The target was precorrin-2 dehydrogenase from Porcincola intestinalis, or possibly one domain of it: MDRDKEKKSQAPCRLLPVLINLSDKHVCVIGGAPEAERYARFLAACTRHLSVLCEEASEELQAMAGGGRLSLLKQSYSREALYGMDVVFCVSGSEALIRDVSAICRTMGITLYTAGRPDKSDFMLDTDLLTD

The starting design was a minibinder of 68 residues: GLSRAELEKEYAKLVKEVFKKNDLGYLSNNVDKEPEAEDVDEAELLKHAAKMSTEKLKRAIKRFKKAA

Structure prediction before any mutation:
């Protein structure tokens, strides 16, 4: 038994399944248009305060923003987009982007989900709820 | 409550303090490149604050105060 190789007392704790009420929370989705759009369609029904940060916006995202269902930030990632948020969904991005978002959210106490990265996430999401 | 100009100054001060405390030097707009830790430029912070709605600026300040 090699205790040094078990240095990961990092075995994940059990996950607590919950339903979270996001209606009054400020939520930001960060990522490329296909993934950002998938999450935005679902989250627009969950919160009154949805922002989407992506460099290229699909026609659907633009229509949702024009209809007032979300605030669209058509720009590259910047830390300033996160500062007023309660929950962030980082749904695609480079490793450098994912790393920076995680560092900011940890420092600011912002709840973070990073798609495909349990190690960079405060919660897991049942992605079967997302529509294509 | 604070005037808009006072909120902007408080924001810039808090961001500088929090980023320095946590070794989070200002990330350049070139996220696609490896970021370098640098001291946070107060003038740049004031520019960003000026773009925020007062509501967003107040929310950011509240969050930075908790982090400070």
């Amino acid at each position: 038994m090699d205790r040094d190789k078990e240095k990961k007392s990092q075995a994940p704790c059990r996950l607590l399944p919950v339903l979270i009420n996001l209606s009054d929370k400020h939520v930001c989705v960060i990522g490329g248009a296909p993934e950002a759009e998938r999450y935005a369609r679902f989250l627009a029904a969950c919160t009154r305060h949805l922002s989407v940060l992506c460099e290229e916006a699909s026609e659907e995202l633009q229509a949702m923003a024009g209809g007032g269902r979300l605030s669209l930030l058509k720009q590259s990632y910047s830390r300033e987009a996160l500062y007023g948020m309660d929950v962030v969904f980082c749904v695609s991005g480079s490793e450098a982007l994912i790393r920076d978002v995680s560092a900011i959210c940890r420092t600011m106490g912002i709840t973070l989900y990073t798609a495909g990265r349990p190690d960079k996430s405060d919660f897991m999401l049942d992605t079967d709820l997302l529509t294509d | 409550g604070l005037s808009r100009a006072e909120l902007e100054k408080e924001y810039a001060k808090l961001v500088k303090e929090v980023f320095k405390k946590n070794d989070l030097g200002y990330l350049s707009n070139n996220v696609d490149k490896e970021p370098e830790a640098e001291d946070v430029d107060e003038a740049e912070l004031l520019k960003h604050a000026a773009k925020m709605s007062t509501e967003k600026l107040k929310r950011a300040i509240k969050r930075f105060k908790k982090a400070a």

The site combined a stretch of the target from Y77 to D86, a helical face running from D100 to M108, and H26 on a strand. It offered the aromatic ring of Y83, nonpolar surface at I104 and M108, and charges at R79, E80 and D86. The binder met it with three helices and the loop after helix 1. All structures and binding outcomes here were computer predictions, and none was measured. Each design was built on the best one so far, called the reference, and compared with it.

The first design changed V to Y at position 18 and A to L at position 67, and its predicted binding was weaker. The binder's V18, in helix 1, had only grazed the target's T107 and M108, while its A67, in helix 3, had rested on M108. With both enlarged, the binder could not be placed with confidence. Crowding near M108 was a plausible cause, though the pair did not reveal which mutation was responsible.

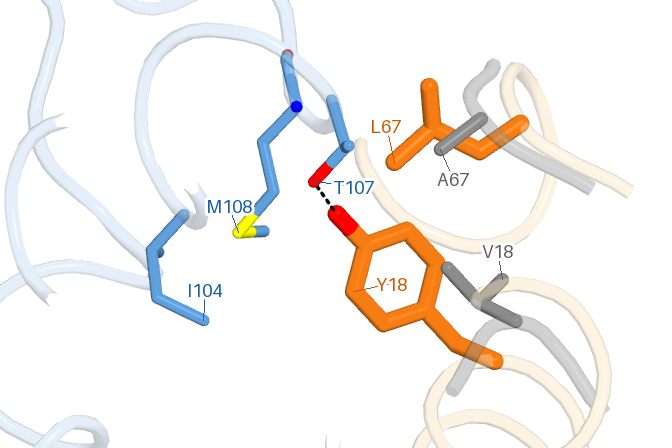
V to Y at 18 and A to L at 67 near target I104, T107 and M108, with old side chains gray, new ones orange and target residues blue. Throughout, dashed lines are the polar contacts of just the one model drawn; the description keeps to bonds found in a majority of the models.

For F to H at position 64, the computed call was that binding went down. This phenylalanine of helix 3 had packed against both Y83 and M108 of the target, and the variant had no reliable bound structure. Histidine is also a flat ring, but it is smaller and more polar, and probably suited these nonpolar neighbors less well.

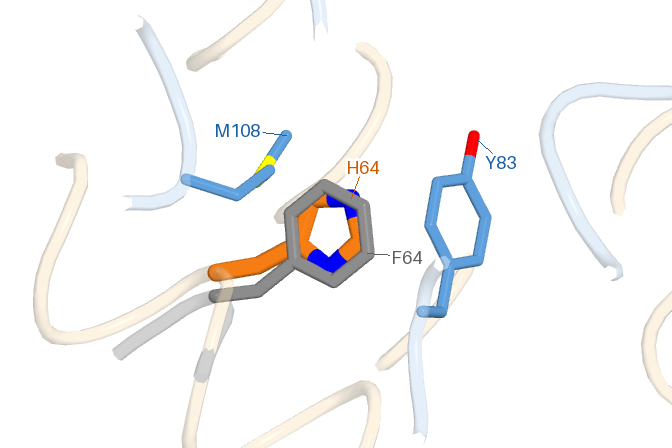
F to H at 64, with target Y83 and M108.

A design with N to S at position 22 and L to K at position 27 underperformed the reference in predicted binding. The binder's N22 had lain against the target's T107, and its loop residue L27 against Y77, R79 and D100. No dependable arrangement emerged for the variant. Serine shortened one contact residue and lysine brought a positive charge toward the target's R79, so either could have contributed.

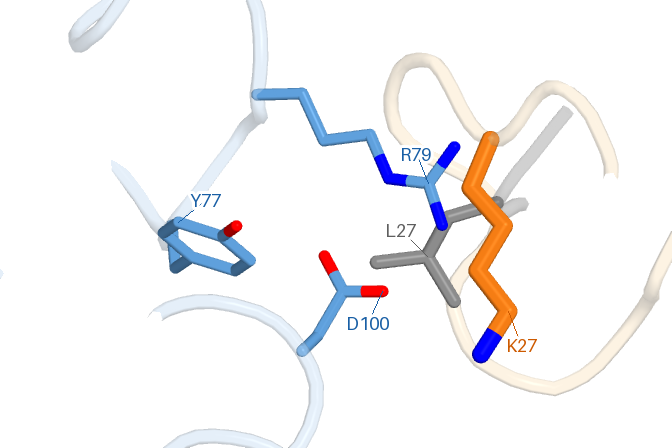
L to K at 27, with target Y77, R79 and D100.

Taken together, R to S at position 59 and R to N at position 63 appeared to disfavor binding in the model. Both arginines projected from helix 3. R59 had packed on the target's H26 and hydrogen-bonded to it and to the backbone of G84. R63 had formed a salt bridge with the target's D86, bonded to the backbone of M85, M108 and G109, and packed on M108 and I110. The variant's placement was uncertain, but short, neutral side chains seemed unlikely to span such a network.

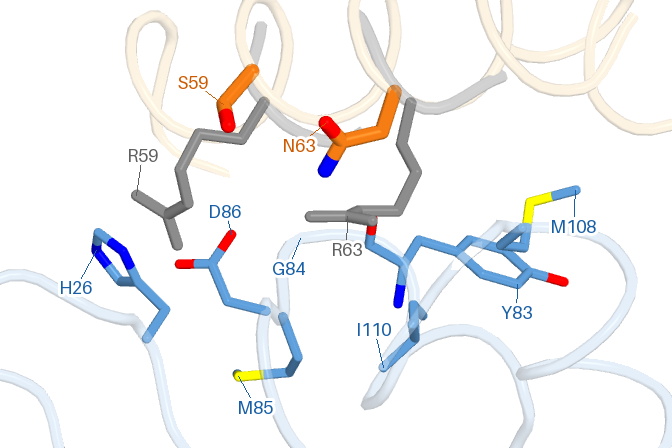
R to N at 63 and R to S at 59, laid onto the earlier pose, with target H26, Y83, G84, M85, D86, M108 and I110.

Compared with the reference, the binder carrying only R to N at position 59 showed a loss of predicted affinity. Again it found no convincing position on the target. Asparagine can donate hydrogen bonds, so polarity alone was evidently not enough. Arginine's length and broad charged tip probably let it engage the target's H26 and G84 at once.

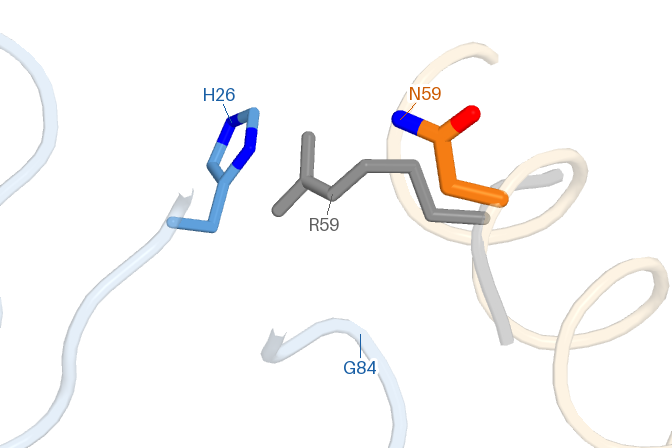
R to N at 59, laid onto the earlier pose, with target H26 and G84.

Under M to F at position 52, modelled affinity moved upward. The methionine, in the binder's loop between helices 2 and 3, had scarcely reached the target's E80 and Y83. Phenylalanine packed on E80, and the binder's K56 gained a hydrogen bond to the backbone of that residue. A broad, rigid ring seemed to make better use of this loosely filled space. The design became the reference.

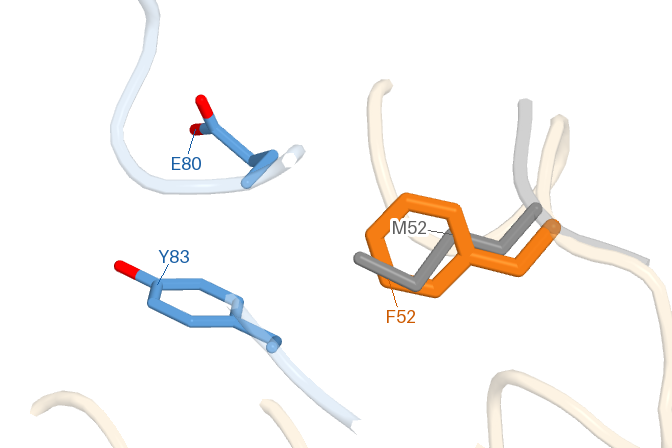
M to F at 52, with target E80 and Y83.

After Y to F at position 11 and H to V at position 48, predicted binding was stronger. Position 11, in helix 1, still packed on the target's Y83 without its hydroxyl. In helix 2, V48 gave up the histidine's hydrogen bond to the target's E80 but packed on both E80 and Y83. The binder's K51 now formed a salt bridge with E80, its F52 shifted from E80 to Y83, and its K56 lost the backbone bond. More nonpolar cover for Y83, with a new partner for the charge of E80, may have explained the gain, although neither mutation was tested alone. Both were carried forward.

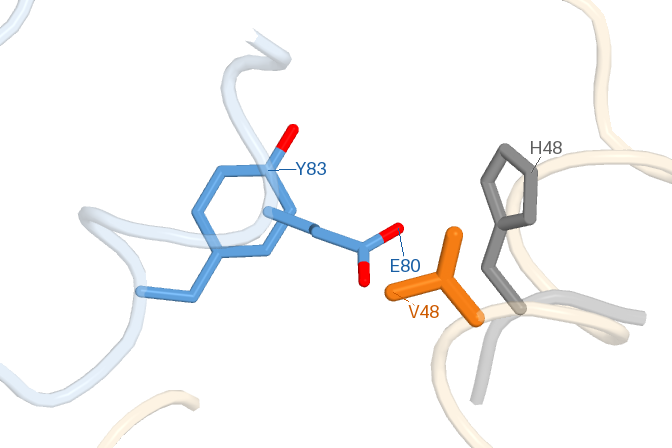
H to V at 48, with target E80 and Y83.

The call for V to I at position 31 was that computed binding stayed about flat. In the binder's long loop, valine had touched the target's Y77, L97 and D100, whereas isoleucine touched A96 and D100. The extra carbon apparently traded one peripheral contact for another, and the reference kept valine.

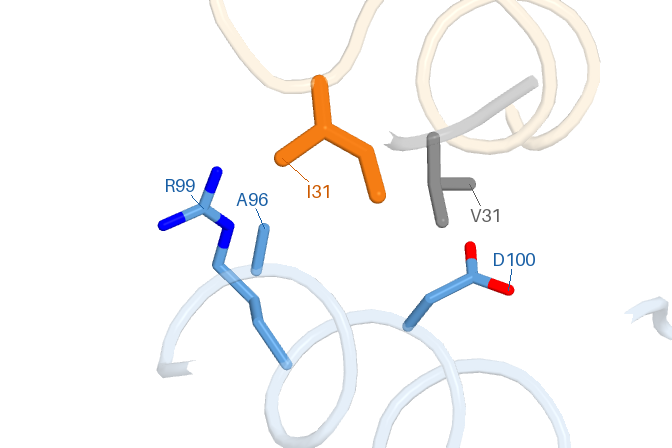
V to I at 31, with the old binder laid onto the new pose and target A96, R99 and D100.

The variant with F to L at position 11 and R to A at position 59 fell far short of the reference in predicted binding. L11 no longer held the target's Y83, and A59 merely brushed G84, leaving the bonds to H26 and G84 unmade. The binder's V48 also left Y83, and its K51 lost the salt bridge to E80. New contacts, including the binder's V15 on Y83, did not compensate. The result agreed with the earlier losses at 59, but removing the ring at 11 could have shared the cost.

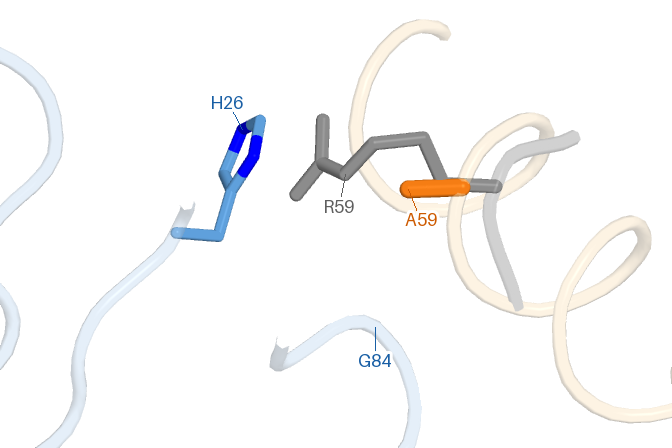
R to A at 59, with target H26 and G84.

As a pair, N to H at position 22 and L to V at position 24 appeared strongly unfavorable to modelled binding. The binder's H22 still lay on the target's T107. Its loop residue L24, however, had packed on T107 and hydrogen-bonded through its backbone to the target's R79, and V24 made only glancing contact with R79, I104 and T107. The binder's V31 also lost touch with the target's L97. Valine is shorter and branches next to the backbone, which may have unsettled the loop, though an effect of the histidine could not be excluded.

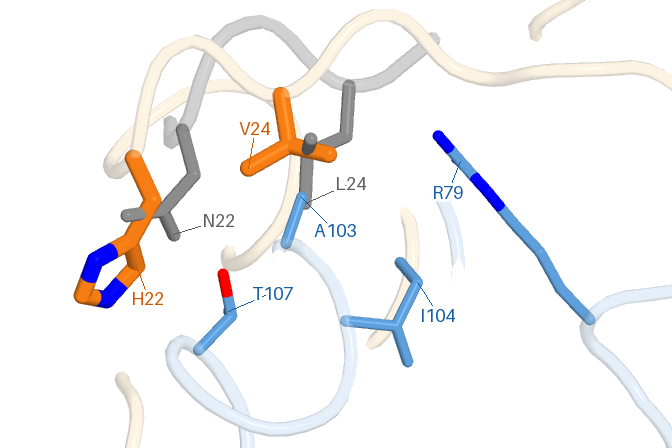
L to V at 24 and N to H at 22, with target R79, A103, I104 and T107.

Relative to the reference, the binder with F to W at position 64 showed a large loss of predicted affinity. The phenylalanine's packing on the target's Y83 and M108 gave way to a complex that could not be modelled reliably. Since both the smaller histidine and the larger tryptophan had fared poorly, the space seemed to call for a nonpolar ring of about phenylalanine's size.

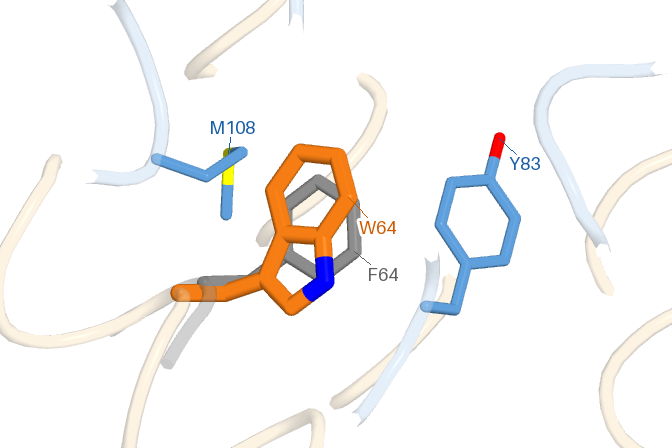
F to W at 64, with target Y83 and M108.

Under V to Y at position 18, this time alone, computed affinity dropped sharply. Valine had just skimmed the target's T107, and with tyrosine the binding geometry was unresolved. A light contact evidently did not guarantee spare room, and the ring may have collided with the target helix or disturbed the binder's own packing. This mutation could have accounted for the first design's loss.

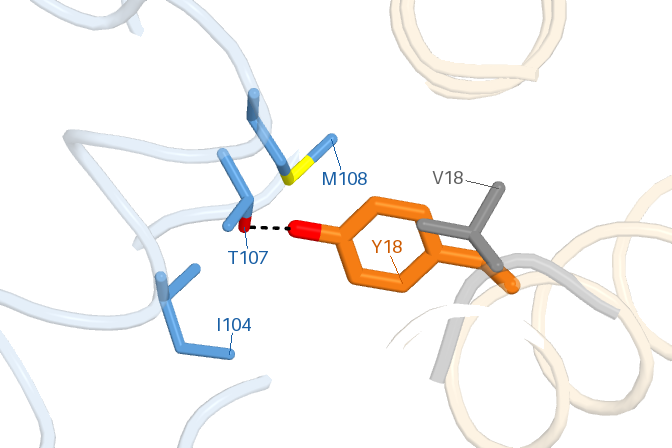
V to Y at 18, with target I104, T107 and M108.

Predicted binding after L to R at position 27 and A to L at position 60 was weaker. The binder's L27 had no persistent contact in this reference, and R27 came up against the target's R79, bringing like charges together. In helix 3, L60 packed on the target's Y83 as alanine had, but the binder's V48 and F52 lost that ring and its K51 lost the bridge to E80. Repulsion at 27 and displacement of neighbors by the bulkier residue at 60 were both reasonable explanations.

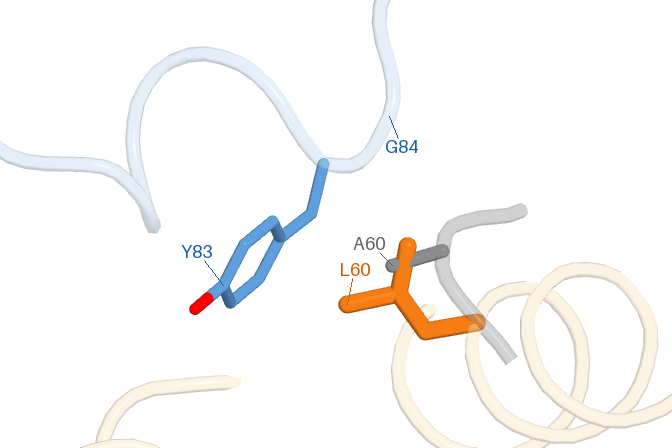
A to L at 60, with target Y83 and G84.

For F to Y at position 19 with V to L at position 48, the model's call was that binding went down. F19, in helix 1, had packed on the target's R79, Y83 and I104. Y19 kept R79 and hydrogen-bonded to Y83, but no longer packed on Y83 or I104. The binder's L48 retained the valine's partners, while its K56 gained contact with Y83 and its R63 lost packing on M108. The new hydrogen bond may have been a poor exchange for nonpolar contact, although the leucine's part was not isolated.

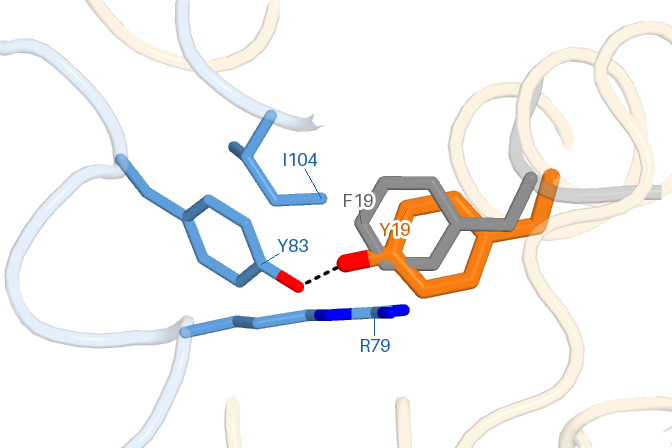
F to Y at 19, with target R79, Y83 and I104.

The variant with A to F at position 67 badly underperformed the reference in predicted binding. Alanine had sat lightly against the target's T107 and M108, and phenylalanine left the binder without a trustworthy docked position. Both designs that enlarged this residue had lost ground, suggesting that the end of helix 3 passed too close to the target to admit bulk.

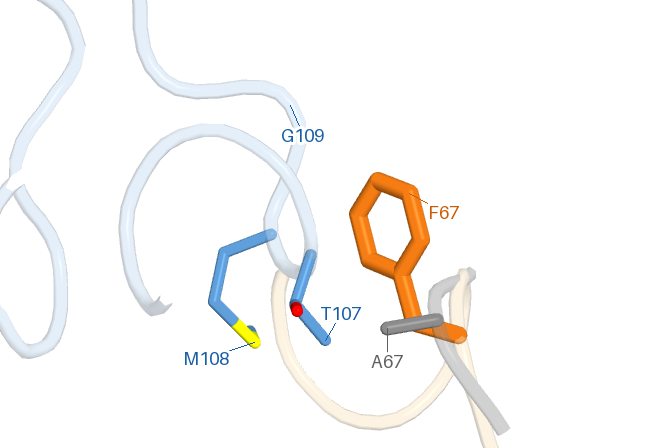
A to F at 67, with target T107, M108 and G109.

Taken together, K to R at position 56 and R to K at position 63 appeared to favor modelled binding by a wide margin. In helix 3, K56 had made only faint contact with the target's E80, Y83 and M85, whereas R56 hydrogen-bonded to the backbone of E80, A81 and Y83. Arginine's several donors suit such a cluster of carbonyls, typical of a helix end. K63 gave up the arginine's backbone bonds and its packing on the target's M108 and I110, but kept the salt bridge to D86 and settled on G84 and M85. The binder's F52 also regained E80, and its A67 packed on M108. The new bonds at 56 were a likely contributor, but the gain belonged to the pair, and both entered the reference.

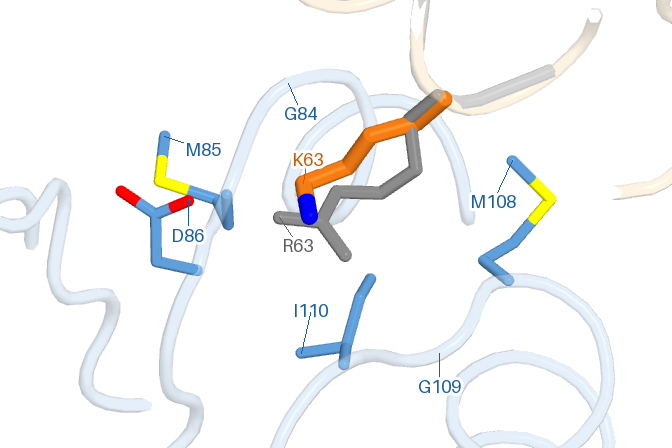
R to K at 63, with target G84, M85, D86, M108, G109 and I110.

Against this reference, the binder carrying L to E at position 27 and N to G at position 29 showed essentially no change in predicted affinity. Its L27 had packed on the target's Y77 and R79, while E27 made no lasting contact, even with the oppositely charged R79. Position 29 stayed clear of the target in both forms. The leucine's packing thus seemed dispensable in this setting, and neither mutation was kept.

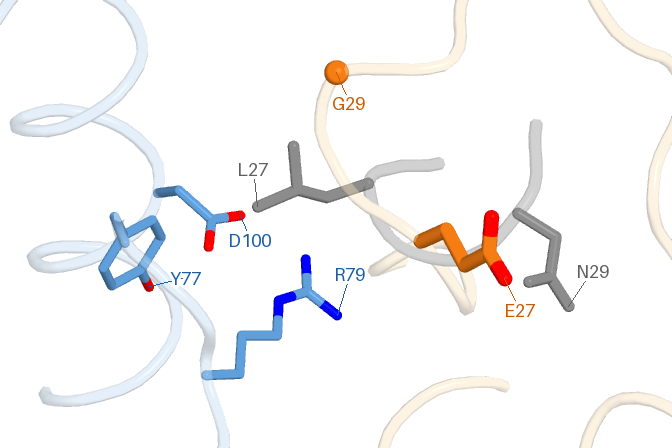
L to E at 27 and N to G at 29, with target Y77, R79 and D100.

Under V to R at position 48 and K to R at position 51, expected affinity moved steeply downward. The binder's R48 formed a salt bridge with the target's E80 but lost the valine's packing on Y83. Its R51 lost the bridge that lysine had made, and its K63 slipped off the target's M85. The pair seemed merely to have relocated a salt bridge while giving up nonpolar contact. The reference stood.

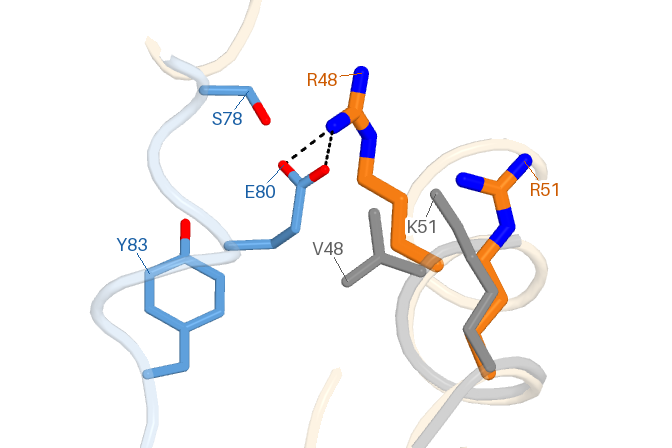
V to R at 48 and K to R at 51, with target S78, E80 and Y83.

The best design overall therefore carried Y to F at 11, H to V at 48, M to F at 52, K to R at 56 and R to K at 63. Its interface was modelled with confidence, and it was predicted to bind far better than the start.

Its sequence was: GLSRAELEKEFAKLVKEVFKKNDLGYLSNNVDKEPEAEDVDEAELLKVAAKFSTERLKRAIKKFKKAA

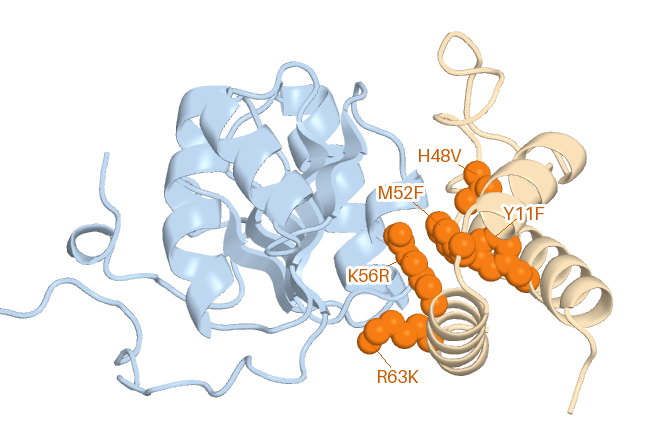
The final complex, with the target pale blue, the binder pale orange and the side chains that differ from the start as orange spheres.

The predictions favored a binder that surrounded the target's Y83 with nonpolar side chains: phenylalanines at 11, 19, 52 and 64, valine at 48 and alanine at 60. The rings at 19 and 64 also reached the target's I104 and M108, respectively. Around this center they favored long, positively charged binder residues, with K51 paired to E80, R56 bonded to the backbone of E80, A81 and Y83, R59 spanning H26 and G84, and K63 paired to D86. The binder's N22 and L24 covered the target's T107, and the backbone of L24 held R79, while its positions 27, 29 and 31 tolerated some change.

The clearest things to avoid, according to the predictions, were bulky rings at binder positions 18 and 67, histidine or tryptophan at 64, and a short side chain at 59. Paired mutations argued more tentatively against a positive charge at 27 near the target's R79, valine at 24, and crowding or added polarity around Y83.